An arginine on one helix of a bacterial Fido domain-containing protein sits in the middle of the site studied here, with small and hydrophobic residues beside it and charged ones farther out. The binder is a nanobody of 113 residues, which meets this largely helical surface with its CDR loops and part of its framework. All structures and effects described come from a prediction model and may not match real binding.

The target sequence is: MPDWDADSPRLQQNLRSVLRRIRDSARARELPTVEAARSWHAEMLTGLDLPGMRYAGAFRGEAGLEHAEVRVGRHLGVRAADVGATLTAFERVLHSAVTRLDELVPRDAALDADRIAAVLELCAWAHAEWIRIHPFVNGNGRTARLWANGLAMRYGLPPFVRLRPRPDDDDYGAAGEQAMLGNWGLTAAVFRRMLLRFLDEASQDT

The starting nanobody is: QVQLVESGGGLVQPGRSLRLSCAASGYNIGDYFMAWYRQAPGKQRELVASIFIGGTTLYADSVKGRFTISRDNGKNTVYLQMNSLKPEDTAVYYCNVGDDNYWGQGTQVTVSS

Co-folded model of the target and the binder:
């Protein structure tokens, strides 16, 4: 399979367009939904001539994908038959979290260390849980990174998770393997380092 | 099914402390984030404190530095330690869990001389 994280000018253009839409939704504090993530996946693949394009925007377990199982290394994603219910549970937890975080981080609120820690926890949870579910036949990593960046931007953090190529942090791959087991602590640690590196690089340009 | 029982409210003088408890059943509080809300007479309900699944805590500006949310997963209980109480803290306090919009009965806190 081609490396979707490497060199496709069309994929890069599509990801910039999706990220722009996510930024606008985050700024407006629109309720984040799994249906929006379906649309990110569909747009990301628009105009690409690659195997599996007919499944753009389709979750496993839906028509044509009733038995599509996926594996990351030795770990199976959520069974196709259970993806729909598992995504409903993901969305329910996500909505509860953003509802409370919206109240505790009002628009234009200053970000102190506690607020940043809470936002990072949400970003890491959403990314890792999306990876564990693995709801698409492909493109789950980029979609998970879009979740993390969208939640970061909702609360005034930069989109600190590199979309393409994939993040080069030494533990990013291992964090994904732990996420498949339901353990998202390493994802949180990786994201803390990535945000600090992002902010350090930004401050050095002043 | 899911039950949340708040306790620990009462009448106290300004500057004193109270500790609220929220005992949960039918629910493993460690798998969800928990929150304390309060509602004063004539006001809308407001979020006071939250503890996230990973243990990160966050507070409303009006109580930061005075209130502490914590949990004991072994007792399936969430706490709100309220120090340096002010008359403005007078309200019914509720705990809440997840996206179920499930509430306890509330416990009255009255801060008055």
């Amino acid at each position: 399979m081609p490396d979707w994280d490497a060199d496709s000018p069309r994929l890069q253009q599509n990801l910039r367009s999706v990220l722009r839409r996510i930024r606008d939704s985050a700024r407006a504090r629109e309720l984040p939904t799994v249906e929006a993530a379906r649309s990110w996946h569909a747009e990301m693949l628009t105009g690409l001539d690659l195997p599996g394009m007919r499944y753009a925007g389709a979750f496993r377990g839906e028509a044509g994908l009733e038995h599509a199982e996926v594996r990351v290394g030795r770990h199976l994603g959520v069974r196709a038959a259970d993806v729909g219910a598992t995504l409903t549970a993901f969305e329910r937890v996500l909505h509860s979290a953003v509802t409370r975080l919206d109240e505790l981080v009002p628009r234009d609120a200053a970000l102190d260390a506690d607020r940043i820690a809470a936002v990072l926890e949400l970003c890491a949870w959403a990314h890792a849980e999306w990876i564990r579910i693995h709801p698409f036949v492909n493109g789950n990593g980029r979609t998970a990174r879009l979740w993390a960046n969208g939640l970061a931007m909702r609360y005034g953090l930069p989109p600190f998770v590199r979309l393409r190529p994939r993040p080069d942090d030494d533990d990013y791959g291992a964090a994904g393997e732990q996420a498949m087991l339901g353990n998202w602590g390493l994802t949180a640690a990786v994201f803390r380092r990535m945000l600090l590196r992002f902010l350090d690089e930004a401050s050095q340009d002043t | 099914q899911v039950q949340l029982v708040e306790s620990g409210g009462g009448l106290v003088q300004p500057g004193r402390s109270l500790r609220l408890s929220c005992a949960a059943s039918g629910y493993n509080i460690g798998d969800y984030f928990m929150a304390w809300y309060r509602q004063a007479p004539g006001k809308q309900r407001e979020l006071v404190a939250s503890i996230f699944i990973g243990g990160t805590t966050l507070y409303a500006d009006s109580v930061k530095g005075r209130f502490t949310i914590s949990r004991d997963n072994g007792k399936n209980t969430v706490y709100l330690q309220m120090n340096s109480l002010k008359p403005e803290d007078t309200a019914v306090y509720y705990c809440n869990v997840g996206d179920d919009n499930y509430w306890g009965q509330g416990t009255q806190v009255t801060v008055s001389s």

Residues are numbered sequentially along each chain, not by an antibody scheme. At the start, the binder's Phe33, Ala35, Leu47 and Asn96 gather around that arginine, the target's Arg100, while CDR2 lies by the target's Glu121. Each round makes a substitution in the parent sequence, meaning the best design up to that point.

## Round 1: position 53

What does Ile53→Thr do to binding? It is predicted to impair it severely.

In the parent, Ile53 of CDR2 rests against the target's Trp184 and hydrogen bonds through its backbone to the target's Glu121. With threonine, the model finds no reliable placement for the nanobody. Threonine is smaller and more polar, so it may be a poor partner for the tryptophan ring while the loop sits this way. The isoleucine stays.

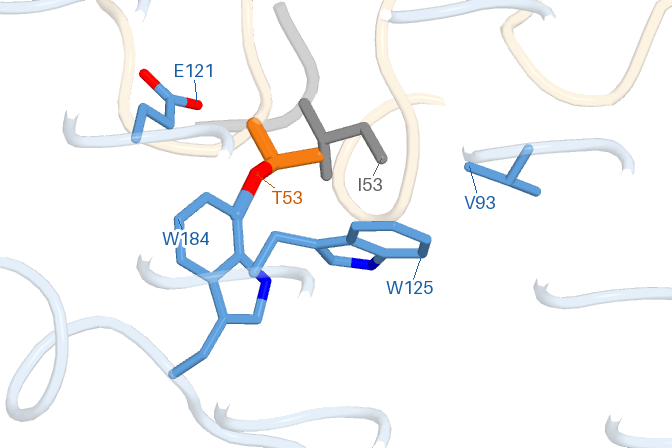
Ile53→Thr near the target's Val93, Glu121, Trp125 and Trp184, with the old side chain in gray, the new one in orange and target residues in blue. In every panel, a dashed line is a polar contact in that particular model; a bond that most other predictions lack is treated as absent in the text.

## Round 2: position 55

Would Gly55→Arg hurt how the nanobody sticks to the target? Yes, it is predicted to hurt a great deal.

Gly55, also in CDR2, only grazes the target's Glu121. An arginine might seem a natural partner for that acid, yet the variant has no convincing bound arrangement. Glycine can adopt backbone angles that other residues resist, and the loop may need that freedom here. The substitution is dropped.

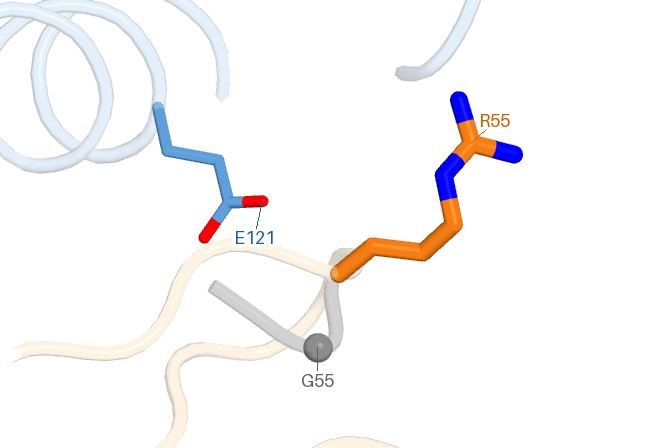
Gly55→Arg beside the target's Glu121.

## Round 3: position 56

With Thr56→Leu, would the nanobody hold the target more firmly? No, the model expects a weaker hold.

Thr56 of CDR2 lies against the target's Ala117 and Ala118 and hydrogen bonds to its Glu121. Leucine could suit the alanines, but its side chain offers a carboxylate nothing to bond with, and the modelled complex becomes uncertain. Losing a polar partner for Glu121 is the likely cost. The parent is unchanged.

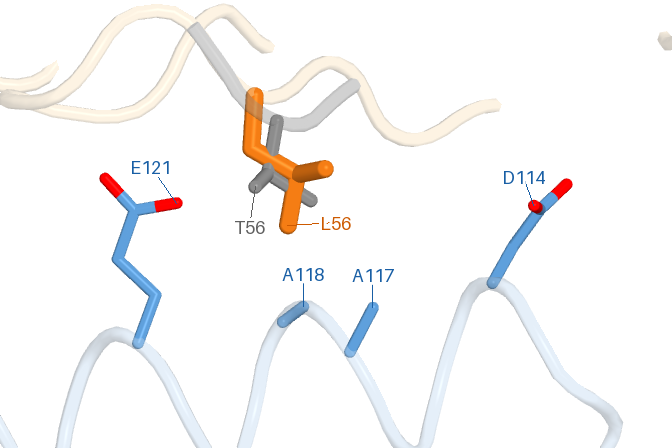
Thr56→Leu with the target's Asp114, Ala117, Ala118 and Glu121.

## Round 4: position 99

Does the Asp99→Glu variant bind more tightly than the parent sequence? No, predicted binding is essentially unchanged.

Asp99 of CDR3 forms a salt bridge with the target's Arg92. Glutamate keeps the bridge and, being longer, also leans against the arginine. Either acid seems able to reach this flexible partner, and the added contact brings no clear benefit, so aspartate remains.

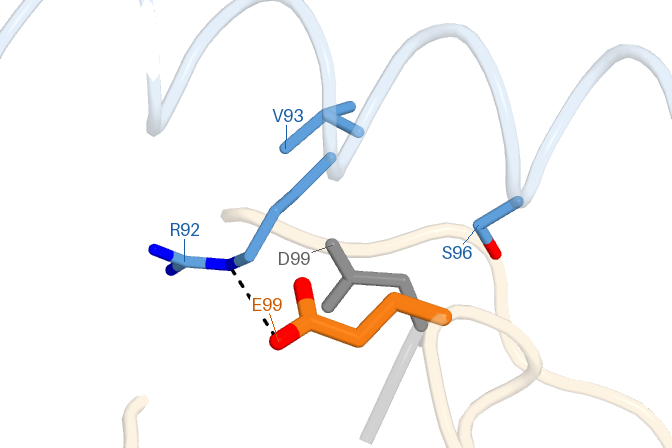
Asp99→Glu near the target's Arg92, Val93 and Ser96.

## Round 5: position 54

Suppose Gly54→Pro is swapped in: is that an upgrade? No, it is a large predicted downgrade.

The backbone of Gly54, in CDR2, hydrogen bonds to the target's Glu121. Proline has no amide hydrogen to donate, and its ring restricts the backbone. It probably removes the bond and strains the loop while offering little in return, although the variant docks too uncertainly to show this. It is not kept.

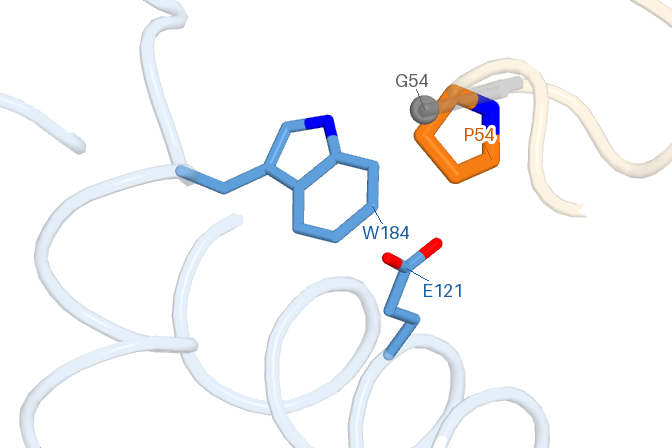
Gly54→Pro near the target's Glu121 and Trp184.

## Round 6: position 58

How does Leu58→Phe affect binding? It is expected to weaken it.

Leu58 of CDR2 nestles against the target's Leu104, Asp114 and Arg115. Phenylalanine is also hydrophobic, but with it the model cannot settle on a bound position. A broad, rigid ring may fit poorly in a space that suits a branched aliphatic chain. Leucine is retained.

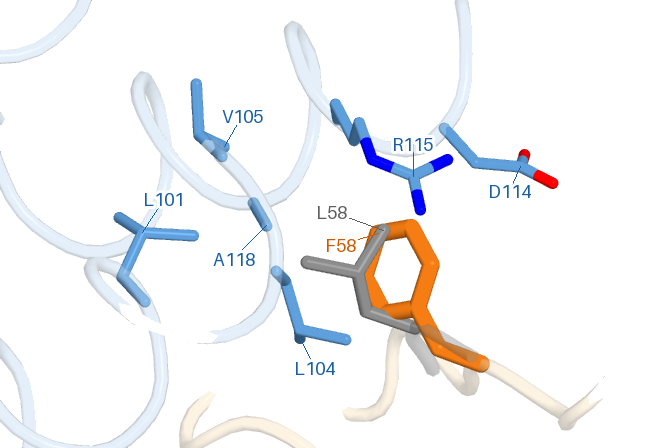
Leu58→Phe among the target's Leu101, Leu104, Val105, Asp114, Arg115 and Ala118.

## Round 7: position 54

Would Gly54→Trp harm the nanobody's grip? No, it should actually help, according to the prediction.

The glycine's backbone bond to the target's Glu121 gives way to an indole ring lying against the target's Leu122, Trp125 and Trp184. Unlike proline, tryptophan can reach across this hydrophobic patch, and covering it plausibly repays the lost bond.

The rest of the interface adjusts. The binder's Ile53 gives up its contacts with the target's Glu121 and Trp184, and Phe52 leaves the target's Ala118. Meanwhile the binder's Phe33 gains a backbone hydrogen bond to the target's Arg100, and framework Tyr37 touches and hydrogen bonds to the target's Glu103. This variant becomes the parent sequence.

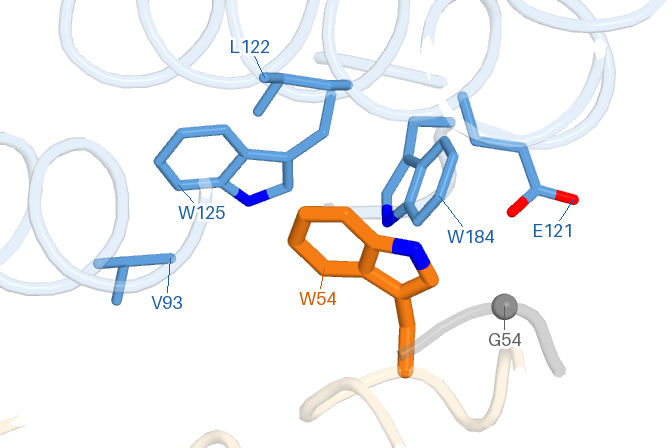
Gly54→Trp with the target's Val93, Glu121, Leu122, Trp125 and Trp184.

## Round 8: position 56

If Thr56→Arg is made, does the nanobody hold on more firmly? Yes, the computed hold is firmer.

Threonine touches the target's Ala118 and hydrogen bonds to its Glu121. Arginine keeps the alanine contact, lays its long chain against Glu121 and forms a salt bridge with it. Pairing the charges is the likely gain. Arginine fared badly at the binder's position 55, which suggests that placement matters as much as charge. Arg56 joins Trp54 in the parent sequence.

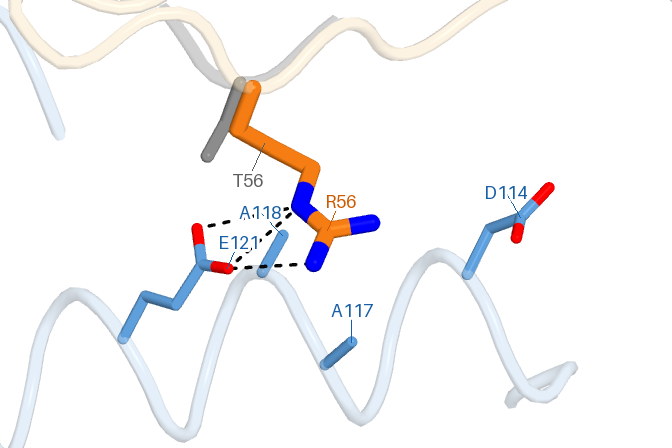
Thr56→Arg with the target's Asp114, Ala117, Ala118 and Glu121.

## Round 9: position 56

Is binding tighter in the Arg56→Val variant than in its parent? No, it is predicted to be far weaker.

Valine is short and uncharged, so it cannot make arginine's salt bridge with the target's Glu121, and no trustworthy docking emerges. Together with the leucine result, this suggests that the position needs a side chain able to bond to the carboxylate. Arg56 stays.

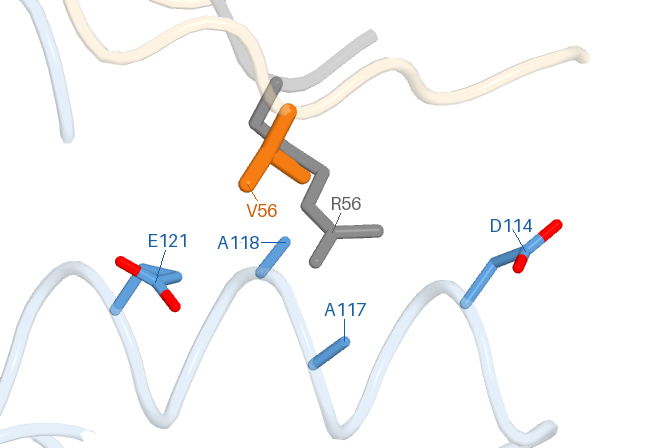
Arg56→Val with the target's Asp114, Ala117, Ala118 and Glu121.

## Round 10: position 28

Would swapping in Asn28→Thr be an upgrade? Yes, the model rates it as one.

Neither residue at this CDR1 position makes lasting contact with the target, so the contacts do not explain the gain. An effect on the loop's shape is possible but unproven. Thr28 is carried forward with Trp54 and Arg56.

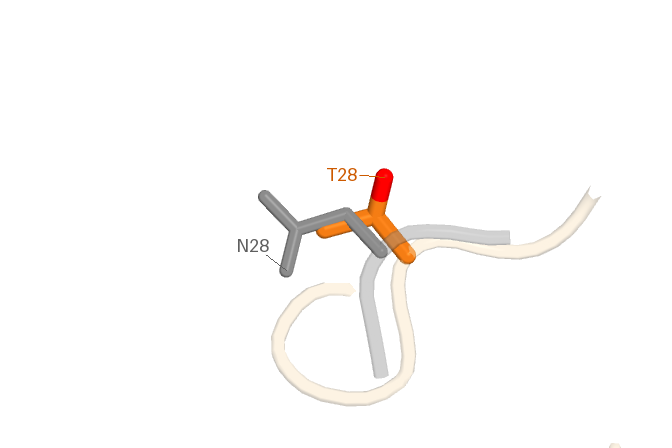
Asn28→Thr, with no target residue near enough to be drawn.

## Round 11: position 32

What effect does Tyr32→Asn have on binding? It is predicted to impair it.

Neither side chain at this CDR1 position steadily touches the target, but other binder residues respond. Phe33 stops resting on the target's Arg100, Tyr37 loses a hydrogen bond it has by now formed to that arginine, and Phe52 trades the target's Ala118 for Arg100. The tyrosine ring may brace the loop so that its neighbors sit well. Tyr32 is kept.

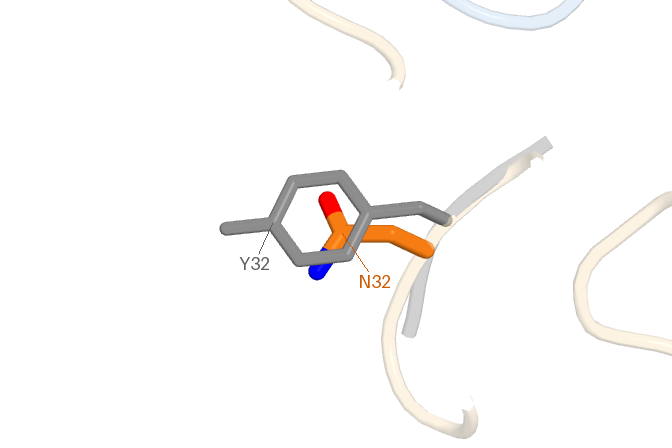
Tyr32→Asn, with no target residue within drawing range.

## Round 12: position 53

Does Ile53→Pro hurt the nanobody's hold? No, the model expects no real effect.

In the current parent, Ile53 touches only the target's Val93. Proline gives that up, and the binder's Phe52 loses the target's Ala118. In exchange, the binder's Ser50 and Phe52 make new contacts with the target's Arg100, and Asp99 hydrogen bonds to the target's Ser96.

Why is proline tolerated where threonine was not? The parents differ, and with the binder's Trp54 now covering the target's Trp184, position 53 probably matters less. With no gain, isoleucine remains.

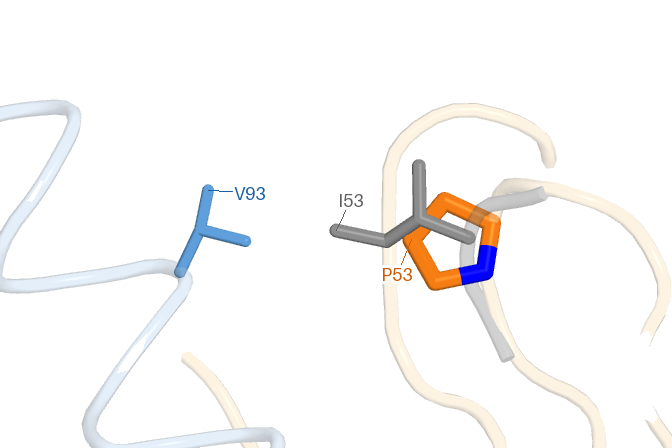
Ile53→Pro beside the target's Val93.

## Round 13: position 34

Given Met34→Ser, would the nanobody cling more firmly? No, it is predicted to hold about as firmly as before.

Met34 of CDR1 just brushes the target's Arg100, and serine makes no steady contact. The binder's Ala35, Tyr37 and Asn96 also lose contacts with that arginine, and it is unclear why this costs so little. Position 34 normally points into a nanobody's core, so it probably contributes little directly. The parent keeps methionine.

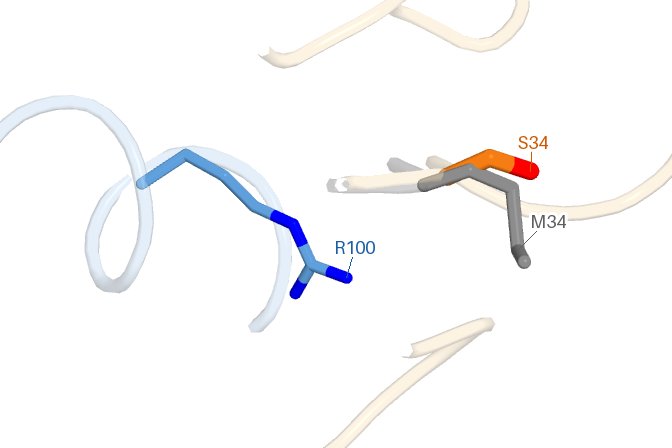
Met34→Ser near the target's Arg100.

## Round 14: position 100

Does the Asp100→Pro variant bind more tightly than the parent? No, its modelled binding is weaker.

The binder's Asp100, in CDR3, has no lasting contact with the target, and neither does proline. The only loss is distant, between the binder's Phe52 and the target's Ala118, and it also occurs harmlessly with Pro53. Proline may distort CDR3, but the contacts leave the result unexplained. The substitution is set aside.

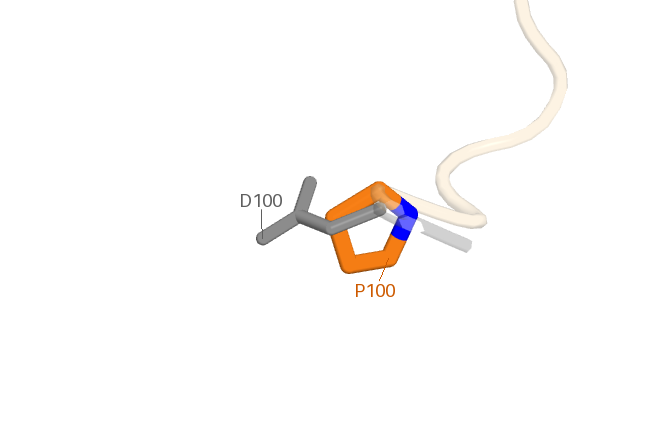
Asp100→Pro in the binder, with no target residue close enough to show.

## Round 15: position 33

Suppose Phe33→Leu is introduced: does binding improve? No, the prediction is a downgrade.

Phe33 of CDR1 spreads across the target's Val93, Ser96, Ala97 and Arg100. Leucine keeps the backbone hydrogen bond to Arg100 and still touches Ser96 and Ala97, but no longer lies against Val93 or the arginine. The binder's Phe52 and Leu58 also exchange some partners. A flat ring probably covers this stretch of helix better, and aromatic rings pair well with arginine. Phenylalanine stays.

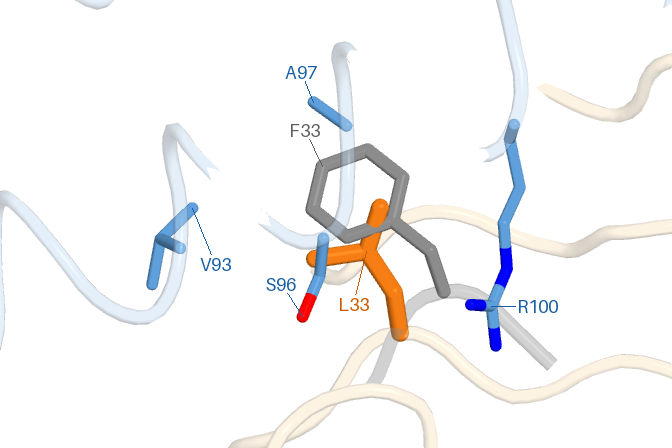
Phe33→Leu against the target's Val93, Ser96, Ala97 and Arg100.

## Round 16: position 35

What does Ala35→Trp do to binding? It is predicted to weaken it greatly.

Ala35 of CDR1 sits against the target's Arg100. Tryptophan touches it too, but the binder's Leu47 and Ser50 lose contact with the arginine, and Asn96 loses its backbone hydrogen bond to it. The large ring appears to crowd a space that alanine leaves open. Alanine is retained.

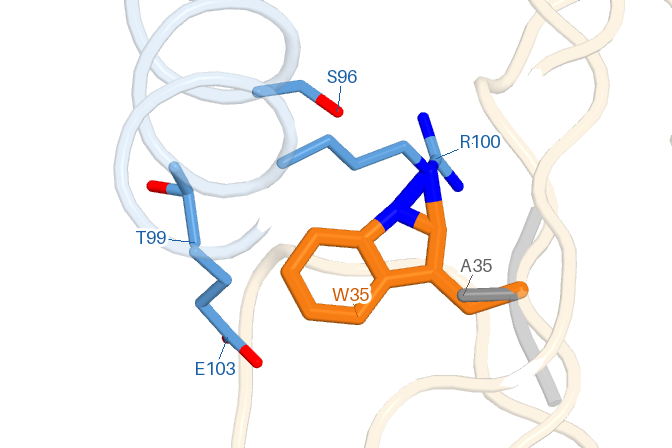
Ala35→Trp with the target's Ser96, Thr99, Arg100 and Glu103.

## The resulting design

The best design carries Asn28→Thr/Gly54→Trp/Thr56→Arg. It is predicted to bind far better than the starting nanobody, and its interface is modelled with confidence.

Its sequence is: QVQLVESGGGLVQPGRSLRLSCAASGYTIGDYFMAWYRQAPGKQRELVASIFIWGRTLYADSVKGRFTISRDNGKNTVYLQMNSLKPEDTAVYYCNVGDDNYWGQGTQVTVSS

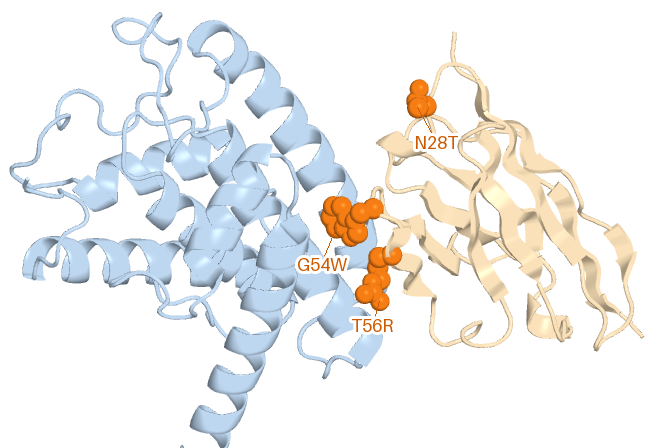
The whole final complex, with the target in pale blue, the binder in pale orange and the side chains that differ from the start as orange spheres.

## What this target wants

The predictions favor a close but uncrowded fit around the target's Arg100, with an aromatic ring at binder position 33 and a small side chain at 35. The binder's Tyr37, Leu47, Ser50 and Asn96 complete that enclosure, though they are not varied here.

Around the target's Glu121, they favor a large aromatic at binder position 54, which covers the target's Leu122, Trp125 and Trp184 and, in the final model, also hydrogen bonds to the glutamate. Position 56 does best with a long, positively charged side chain, and 58 prefers leucine to phenylalanine against the target's Leu104. At the edge, the binder's Asp61 and Lys64 form salt bridges with the target's Arg115 and Asp112, respectively, although each also lies near a like charge.

In the binder, the predictions argue against bulk at 35, purely hydrophobic side chains at 56, arginine in place of Gly55, proline at 54 or 100, and threonine at 53, at least alongside Gly54. They also favor Thr28 and Tyr32, so residues that make no steady contact with the target still deserve attention.